The target is an H-NS histone family protein from Achromobacter.

Target sequence: MELRMDIALKNIDAQIKSLQQEQERLMATLRRTEEVRKIIVLMRDTAITPQEVAEAFGARRSAKPKARNPNKGRARGPVAAKYRHPTTGEIWSGRGRTPRWLVAEEGAGRSREEYRLQPPQ

Starting binder: MSASSISERARSLARLYRPAEEQLAALRQLLDFARAFARRGASSPDGSSDVSAAMERFAAWIQKRLQSLREENKEIRKFLQEEREEILKSLIS

Structure prediction before any mutation:
């Protein structure tokens, strides 16, 4: 059953598969590198700093939402925002734990209904 | 500005990769053919008994091509590491 040639061909097959996987990873890296390079040139041409981009994604001081995501693994596809803080723009879907900003507003005597977004008609 | 200047650097990287991808696809097809031949019991016409020797030369040729492809992958990795360093340098400036 296991001829010498059959063993050799199986070994070659394993090497081809390993190289295919490596080349797929390298190609993905090449494409990502190209895209990042385009973004860097655009940022330099417009004088946008990496810090400004990070802030737009809500890095340290905005609700980059570690708190919004304490229940990982729940279905959290694009969920319509239900509440929005008028000053910071932080949103909450109404699902899961109440965000600290809304707890603070309710503790100050305000109703969460003041921050409720209108549903689309 | 230049999405196309960035694309030229990326195309240079892709040129390093493209011939290797084509060779690997061709080797896969040749391997599938050889496996089908081997599975048919290697019924060589013993009079010209060289079928086994031919298959050994074929396997050796494939091994040599795989080694060449591994060396190309090393060059691509090295080039990507250099490109990553240039990207980081651009972010600092």
């Amino acid at each position: 059953m296991e001829l010498r040639m059959d063993i050799a061909l199986k070994n070659i097959d394993a090497q081809i598969k390993s190289l295919q996987q490596e080349q797929e990873r390298l190609m993905a890296t090449l494409r990502r590198t190209e895209e990042v390079r385009k973004i860097i040139v655009l940022m330099r041409d417009t004088a946008i700093t990496p810090q400004e981009v990070a802030e737009a994604f809500g890095a340290r001081r905005s609700a980059k939402p570690k708190a919004r995501n304490p229940n990982k693994g729940r279905a959290r596809g694009p969920v319509a925002a239900k509440y929005r803080h008028p000053t910071t723009g932080e949103i909450w879907s109404g699902r899961g734990r109440t965000p600290r900003w809304l707890v603070a507003e309710e503790g100050a005597g305000r109703s969460r209904e003041e921050y409720r977004l209108q549903p689309p008609q | 500005m230049s999405a196309s200047s960035i694309s030229e650097r990326a195309r240079s990287l892709a040129r390093l990769y493209r011939p290797a991808e084509e060779q690997l696809a061709a080797l896969r097809q040749l391997l599938d053919f050889a496996r089908a031949f081997a599975r048919r019991g290697a019924s060589s016409p013993d009079g010209s008994s060289d079928v086994s020797a031919a298959m050994e030369r074929f396997a050796a040729w494939i091994q040599k091509r795989l080694q060449s492809l591994r060396e190309e992958n090393k060059e691509i990795r090295k080039f990507l590491q250099e490109e990553r360093e240039e990207i980081l340098k651009s972010l600092i400036s």

Every structure and every effect on binding here is computed, not measured.

How would the binder swaps L24A/L80I/I87V change engagement with the target?

Result: Predicted engagement weakens, so the starting design remains the baseline. The variant has no reliable pose. In the baseline, binder L24 rests against target L19, Q20 and Q23, binder L80 against target L26, T29 and L30, and binder I87 against target V36 and I40. Shorter side chains at 24 and 87 may leave gaps along this target helix.

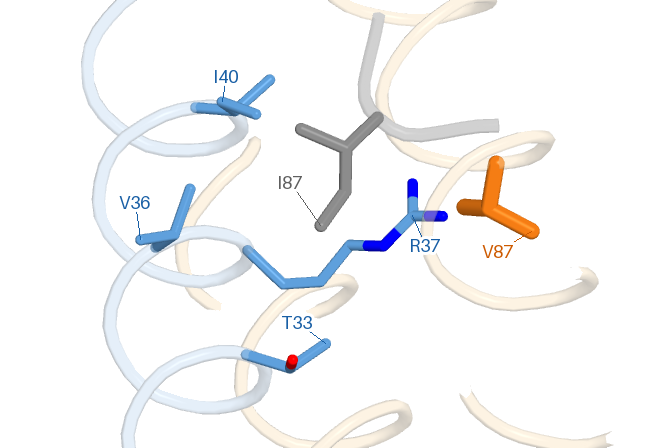
I87V overlaid on the baseline pose near target V36 and I40, with the old side chain gray, the new one orange and target residues blue. The close-ups each come from a single predicted structure, whose polar contacts are dashed; only those that persist from model to model count as bonds in the text.

Does I6L/L24Y/L80Y compromise binding?

Result: Yes, predicted binding suffers, and the baseline stays. Again the binder cannot be placed with confidence. Its I6 normally lies against target E34 and R37, while L24 and L80 meet largely nonpolar patches. Tyrosines may be too bulky for those patches, though any of the swaps could be responsible.

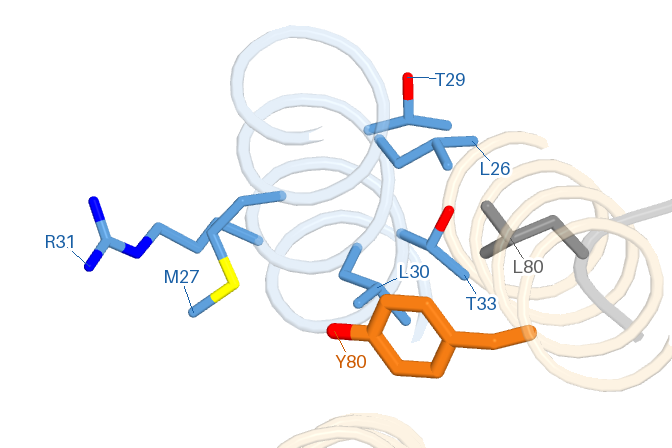
L80Y overlaid on the baseline pose near target L26, T29 and L30.

True or false: compared with the baseline, R70V/I87V changes binding very little?

Result: False; predicted binding deteriorates, and the variant is dropped. Its pose is uncertain, but valine cannot reproduce the hydrogen bond from binder R70 to target Q15, and has less reach toward target L19. I87V again shortens the side chain facing target V36 and I40.

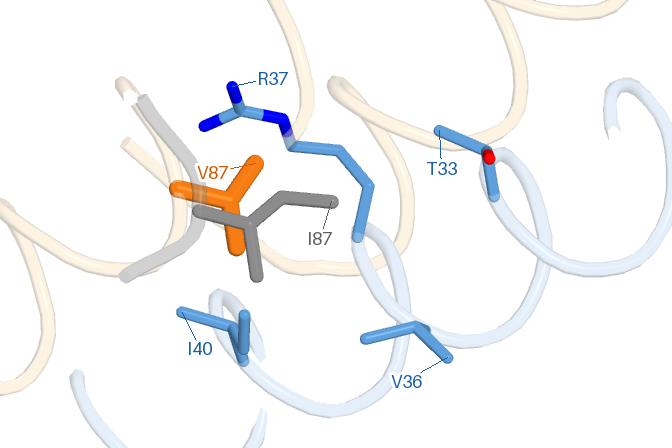
I87V overlaid on the baseline pose beside target V36, R37 and I40.

How would S5D/A59I change engagement?

Result: Predicted engagement strengthens, making this the new baseline. Binder position 5 has no lasting target contact before or after. On the binder's second helix, A59 only grazes target I12, whereas isoleucine reaches target M5, L9 and I12. Filling that hydrophobic space is the likelier explanation, although the swaps are not tested separately.

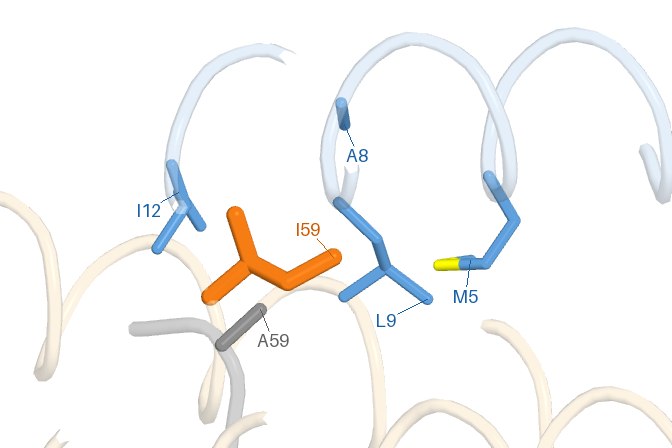
A59I beside target M5, L9 and I12.

Does M55R/E83S compromise binding?

Result: Yes, binding is predicted to weaken, so neither swap is kept. No dependable pose emerges. Arginine puts a charge where binder M55 meets the nonpolar target M5, and serine cannot form the salt bridge that binder E83 makes with target R37. Either could matter.

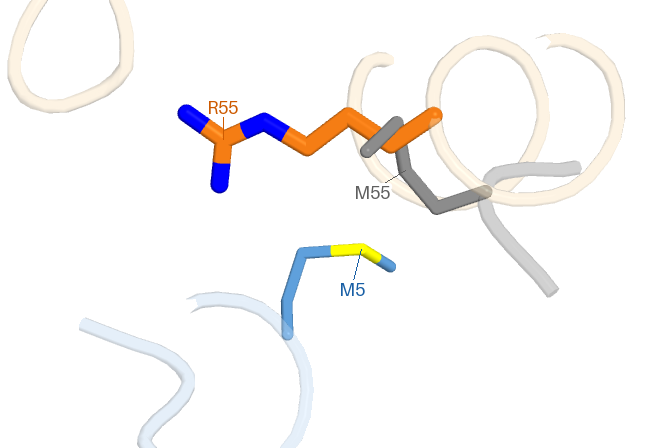
M55R beside target M5.

True or false: E21N/L69Y leaves binding much as it is?

Result: False; modelled binding improves, and both swaps join the baseline. Binder E21 hardly meets target Q23, but N21 forms a backbone hydrogen bond with it. Binder position 69 only skims target L19 either way. Elsewhere, binder R35 trades its salt bridge with target D13 for a hydrogen bond to the backbone of target L9, so the gain may reflect several adjustments.

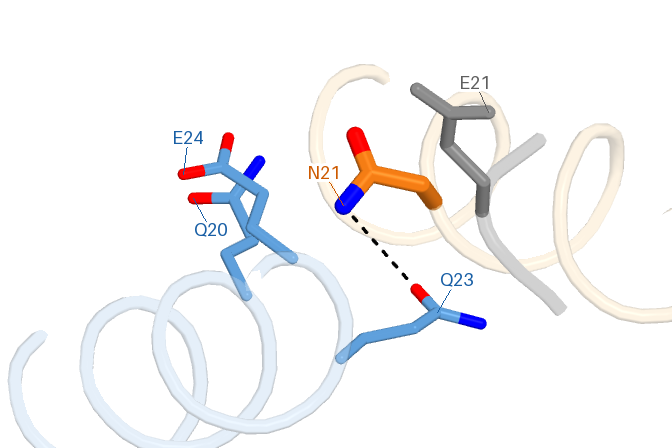
E21N near target Q20, Q23 and E24.

How would M1L/L80I/E83L change engagement?

Result: Predicted engagement strengthens, and all three swaps carry forward. Binder position 1 stays off the interface, while I80 adds target L26 to its contacts with T29 and L30. Binder L83 gives up the salt bridge to target R37 but nestles against T33, E34 and R37. Charged side chains have greasy stems, which may explain why leucine suits this spot. Binder S7 also gains a hydrogen bond to target R37.

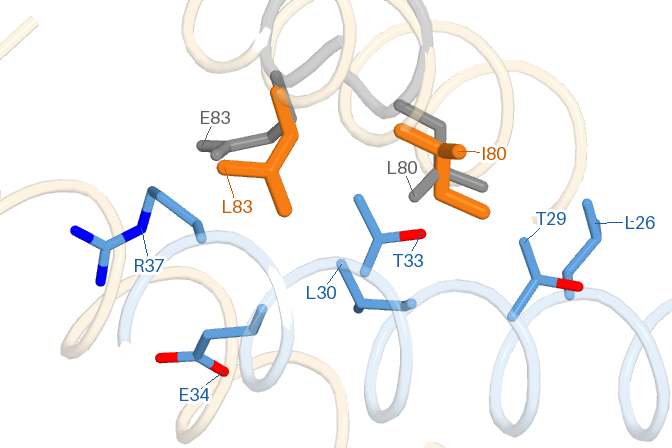
L80I and E83L along target L26, L30, T33 and R37.

Does S7Y/I62F/Q63F compromise binding?

Result: Yes, predicted binding falls sharply, and the baseline stands. Binder S7 hydrogen-bonds to target E34 and R37, whereas tyrosine merely leans on them. Both phenylalanines touch target I12, as their predecessors do, and F63 adds Q15. However, binder I6, L13 and M55 lose contacts, suggesting that the extra bulk disturbs the fit.

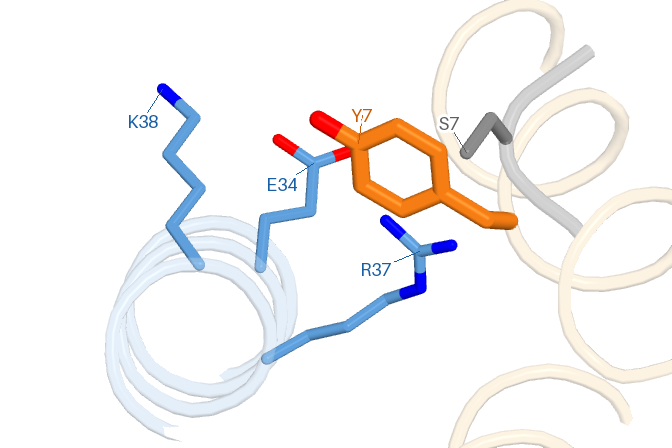
S7Y near target E34 and R37, with the old binder overlaid on the new pose.

True or false: L31V/E72R makes little difference to binding?

Result: True, as modelled, and the baseline is retained. Binder V31 keeps target L9 but loses the contacts leucine makes with I12 and D13. Position 72 goes from brushing target Q23 to no consistent contact. A new salt bridge between binder R35 and target D6 may help offset the losses.

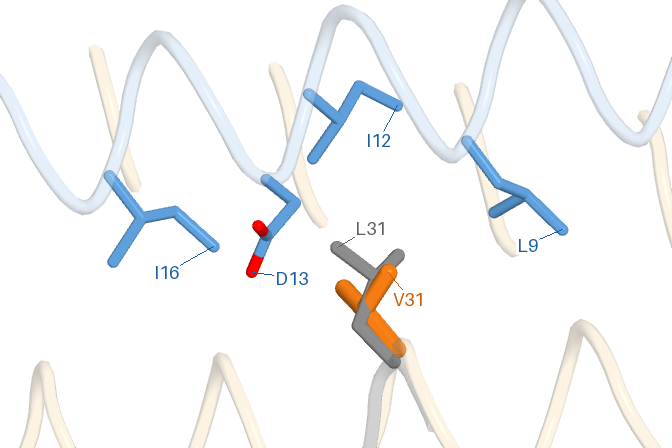
L31V near target L9, I12 and D13, with the old binder overlaid on the new pose.

How would A42R/R84A change engagement?

Result: Predicted engagement weakens, so the variant is set aside. Binder R42 forms salt bridges with target E2 and D6, beyond alanine's reach, while position 84 stays marginal near target T33. Binder N73 and I76 lose some contact with target Q23 and M27, respectively, but the contacts do not clearly explain the decline.

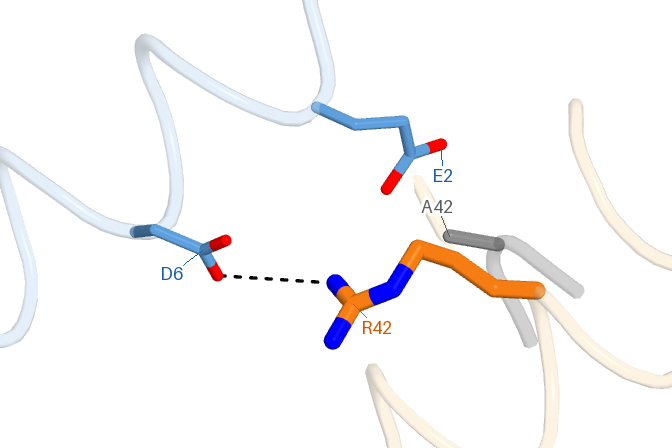
A42R beside target E2 and D6.

Does I6V/Y17R compromise binding?

Result: No, predicted binding holds about level, and the baseline is unchanged. Binder V6 still meets target R37. Binder R17 keeps tyrosine's contacts with target Q23 and M27, losing the one with E24. Arginine's long stem can apparently stand in for much of the ring.

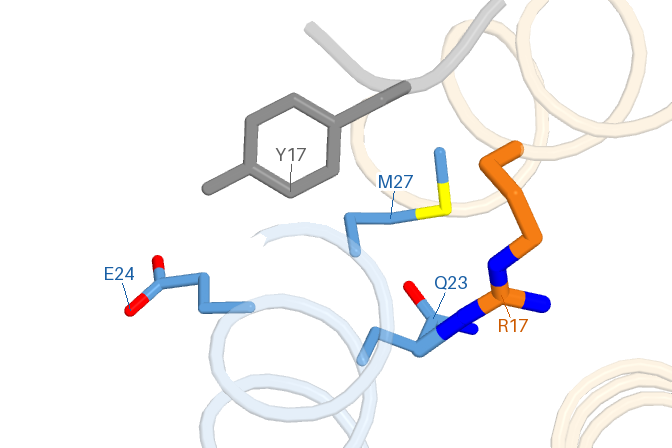
Y17R near target Q23, E24 and M27.

True or false: N21T/S48D/I59G has little effect on binding?

Result: False; computed binding deteriorates, and the swaps are discarded. Binder T21 loses asparagine's hydrogen bonding with target Q23, and D48 only comes within grazing distance of target M1. Glycine at 59 removes the side chain that fills the space by target L9 and I12, and it also tends to destabilize helices. Both the polar and hydrophobic losses probably contribute.

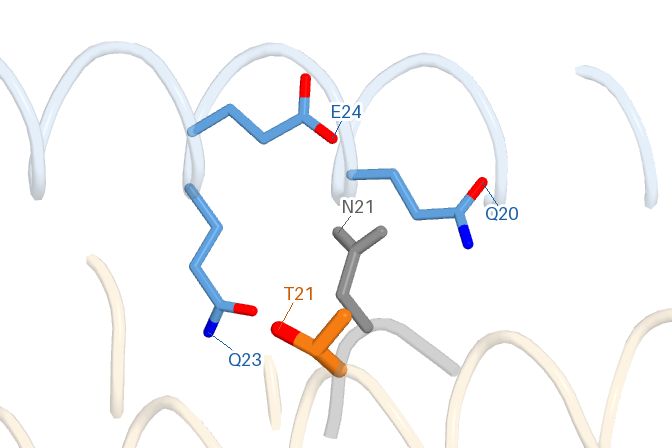
N21T near target Q20, Q23 and E24.

How would L13A/S52E/I62L change engagement?

Result: Predicted engagement weakens, leaving the baseline in place. Binder A13 all but loses leucine's hold on target L30, while L62 preserves the contact with target I12. Binder E52 gains contacts with target M1 and M5 and a salt bridge to R4. These additions at the edge may be poor compensation for uncovering L30.

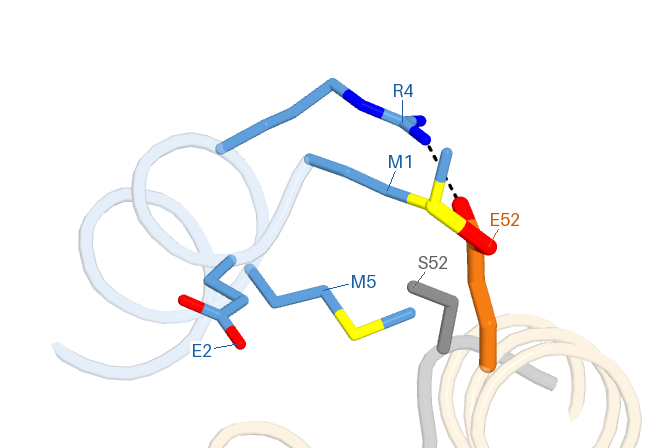
S52E near target M1, R4 and M5.

Does N21E/M55V compromise binding?

Result: Yes, by a large predicted margin, so neither swap is adopted. Returning binder position 21 to glutamate removes its hydrogen bonding with target Q23 and may place a negative charge near target E24. Binder V55 still touches target M5 but, unlike methionine, misses L9. This variant alone cannot tell us which loss matters more.

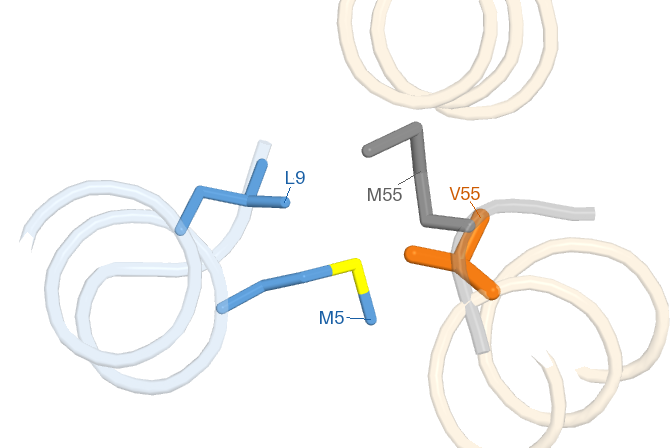
M55V beside target M5 and L9.

True or false: A25D/L31N/L83I changes binding very little?

Result: False; predicted binding improves, and this becomes the baseline. Binder D25 hydrogen-bonds to target Q20, which alanine scarcely reaches. Binder N31 keeps leucine's contact with target I12 and adds a hydrogen bond to the backbone of L9. Binder I83 stays against target T33 and R37 but loses E34. The new polar contacts plausibly help, even as binder N73 loses its hydrogen bonds to target E22 and Q23.

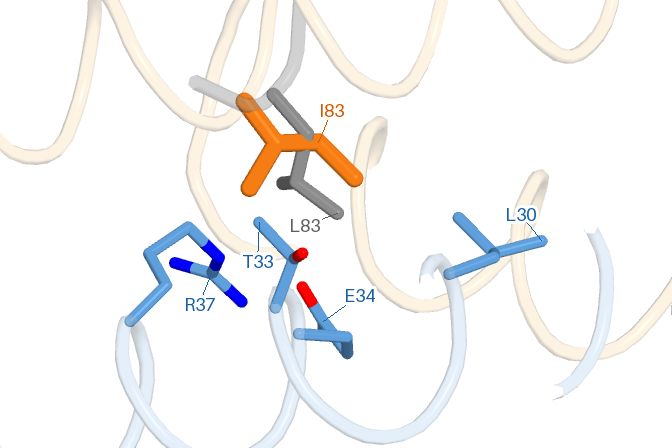
L83I near target T33, E34 and R37.

How would M55V/R84D change engagement?

Result: Predicted engagement is essentially unchanged, so the baseline stays. Binder position 55 meets target M5 with either side chain, and position 84 remains peripheral near target T33. Valine's acceptability here hints that N21E was the costlier half of N21E/M55V, although the baseline has changed since then.

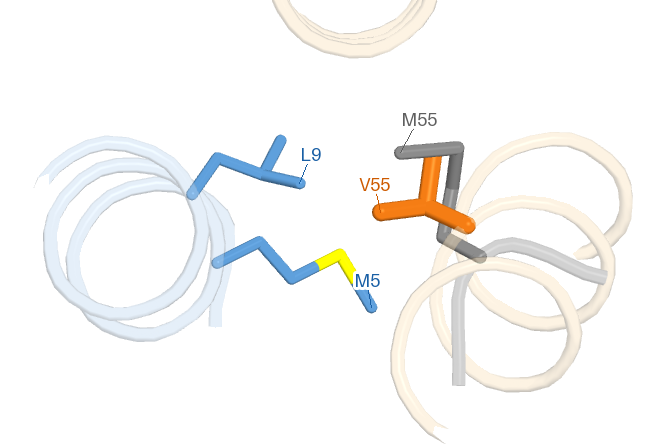
M55V near target M5 and L9.

The best design overall carries M1L/S5D/E21N/A25D/L31N/A59I/L69Y/L80I/E83I. It is predicted to bind far better than the start, with a confidently modelled interface.

Final binder: LSASDISERARSLARLYRPANEQLDALRQLNDFARAFARRGASSPDGSSDVSAAMERFIAWIQKRLQSYREENKEIRKFIQEIREEILKSLIS

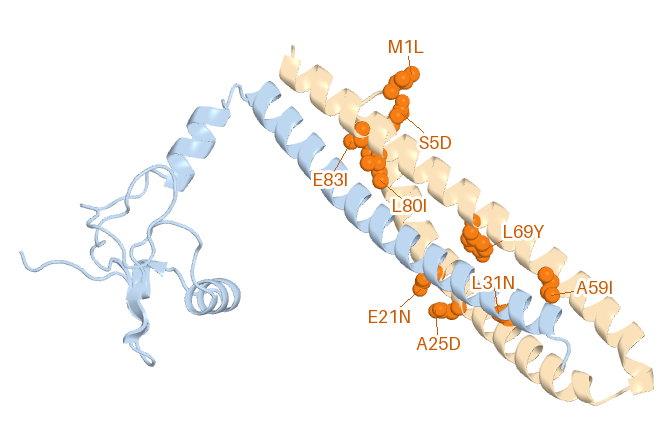
The final complex, with the target pale blue, the binder pale orange and side chains that differ from the start as orange spheres.

What does this target want? The predictions favor two binder helices covering its long helix with medium-sized nonpolar side chains. Binder I59 and I62 cover the target's L9/I12 patch, and L24 and L66 the stretch around I16 and L19. Binder L13, I76 and I80 cover target L26 and L30, while I83, I87 and L91 follow the target from T33 to I40.

Around that core, the predictions favor well-placed polar groups: binder S7 for target E34 and R37, D25 for Q20, N31 for the L9 backbone, and R70 for Q15. Asparagine at binder position 21 also features in the better designs, though its bond to target Q23 is not a steady contact in the final model. Binder positions 6, 17 and 55 appear to tolerate some substitution.

The predictions argue against shrinking binder positions 13, 24, 59 or 87, or crowding 7, 24, 62, 63 or 80 with aromatic rings, though every such swap came with others. They also give no reason to chase salt bridges at the target's N-terminal edge, since the variants that add them through binder positions 42 or 52 fare worse.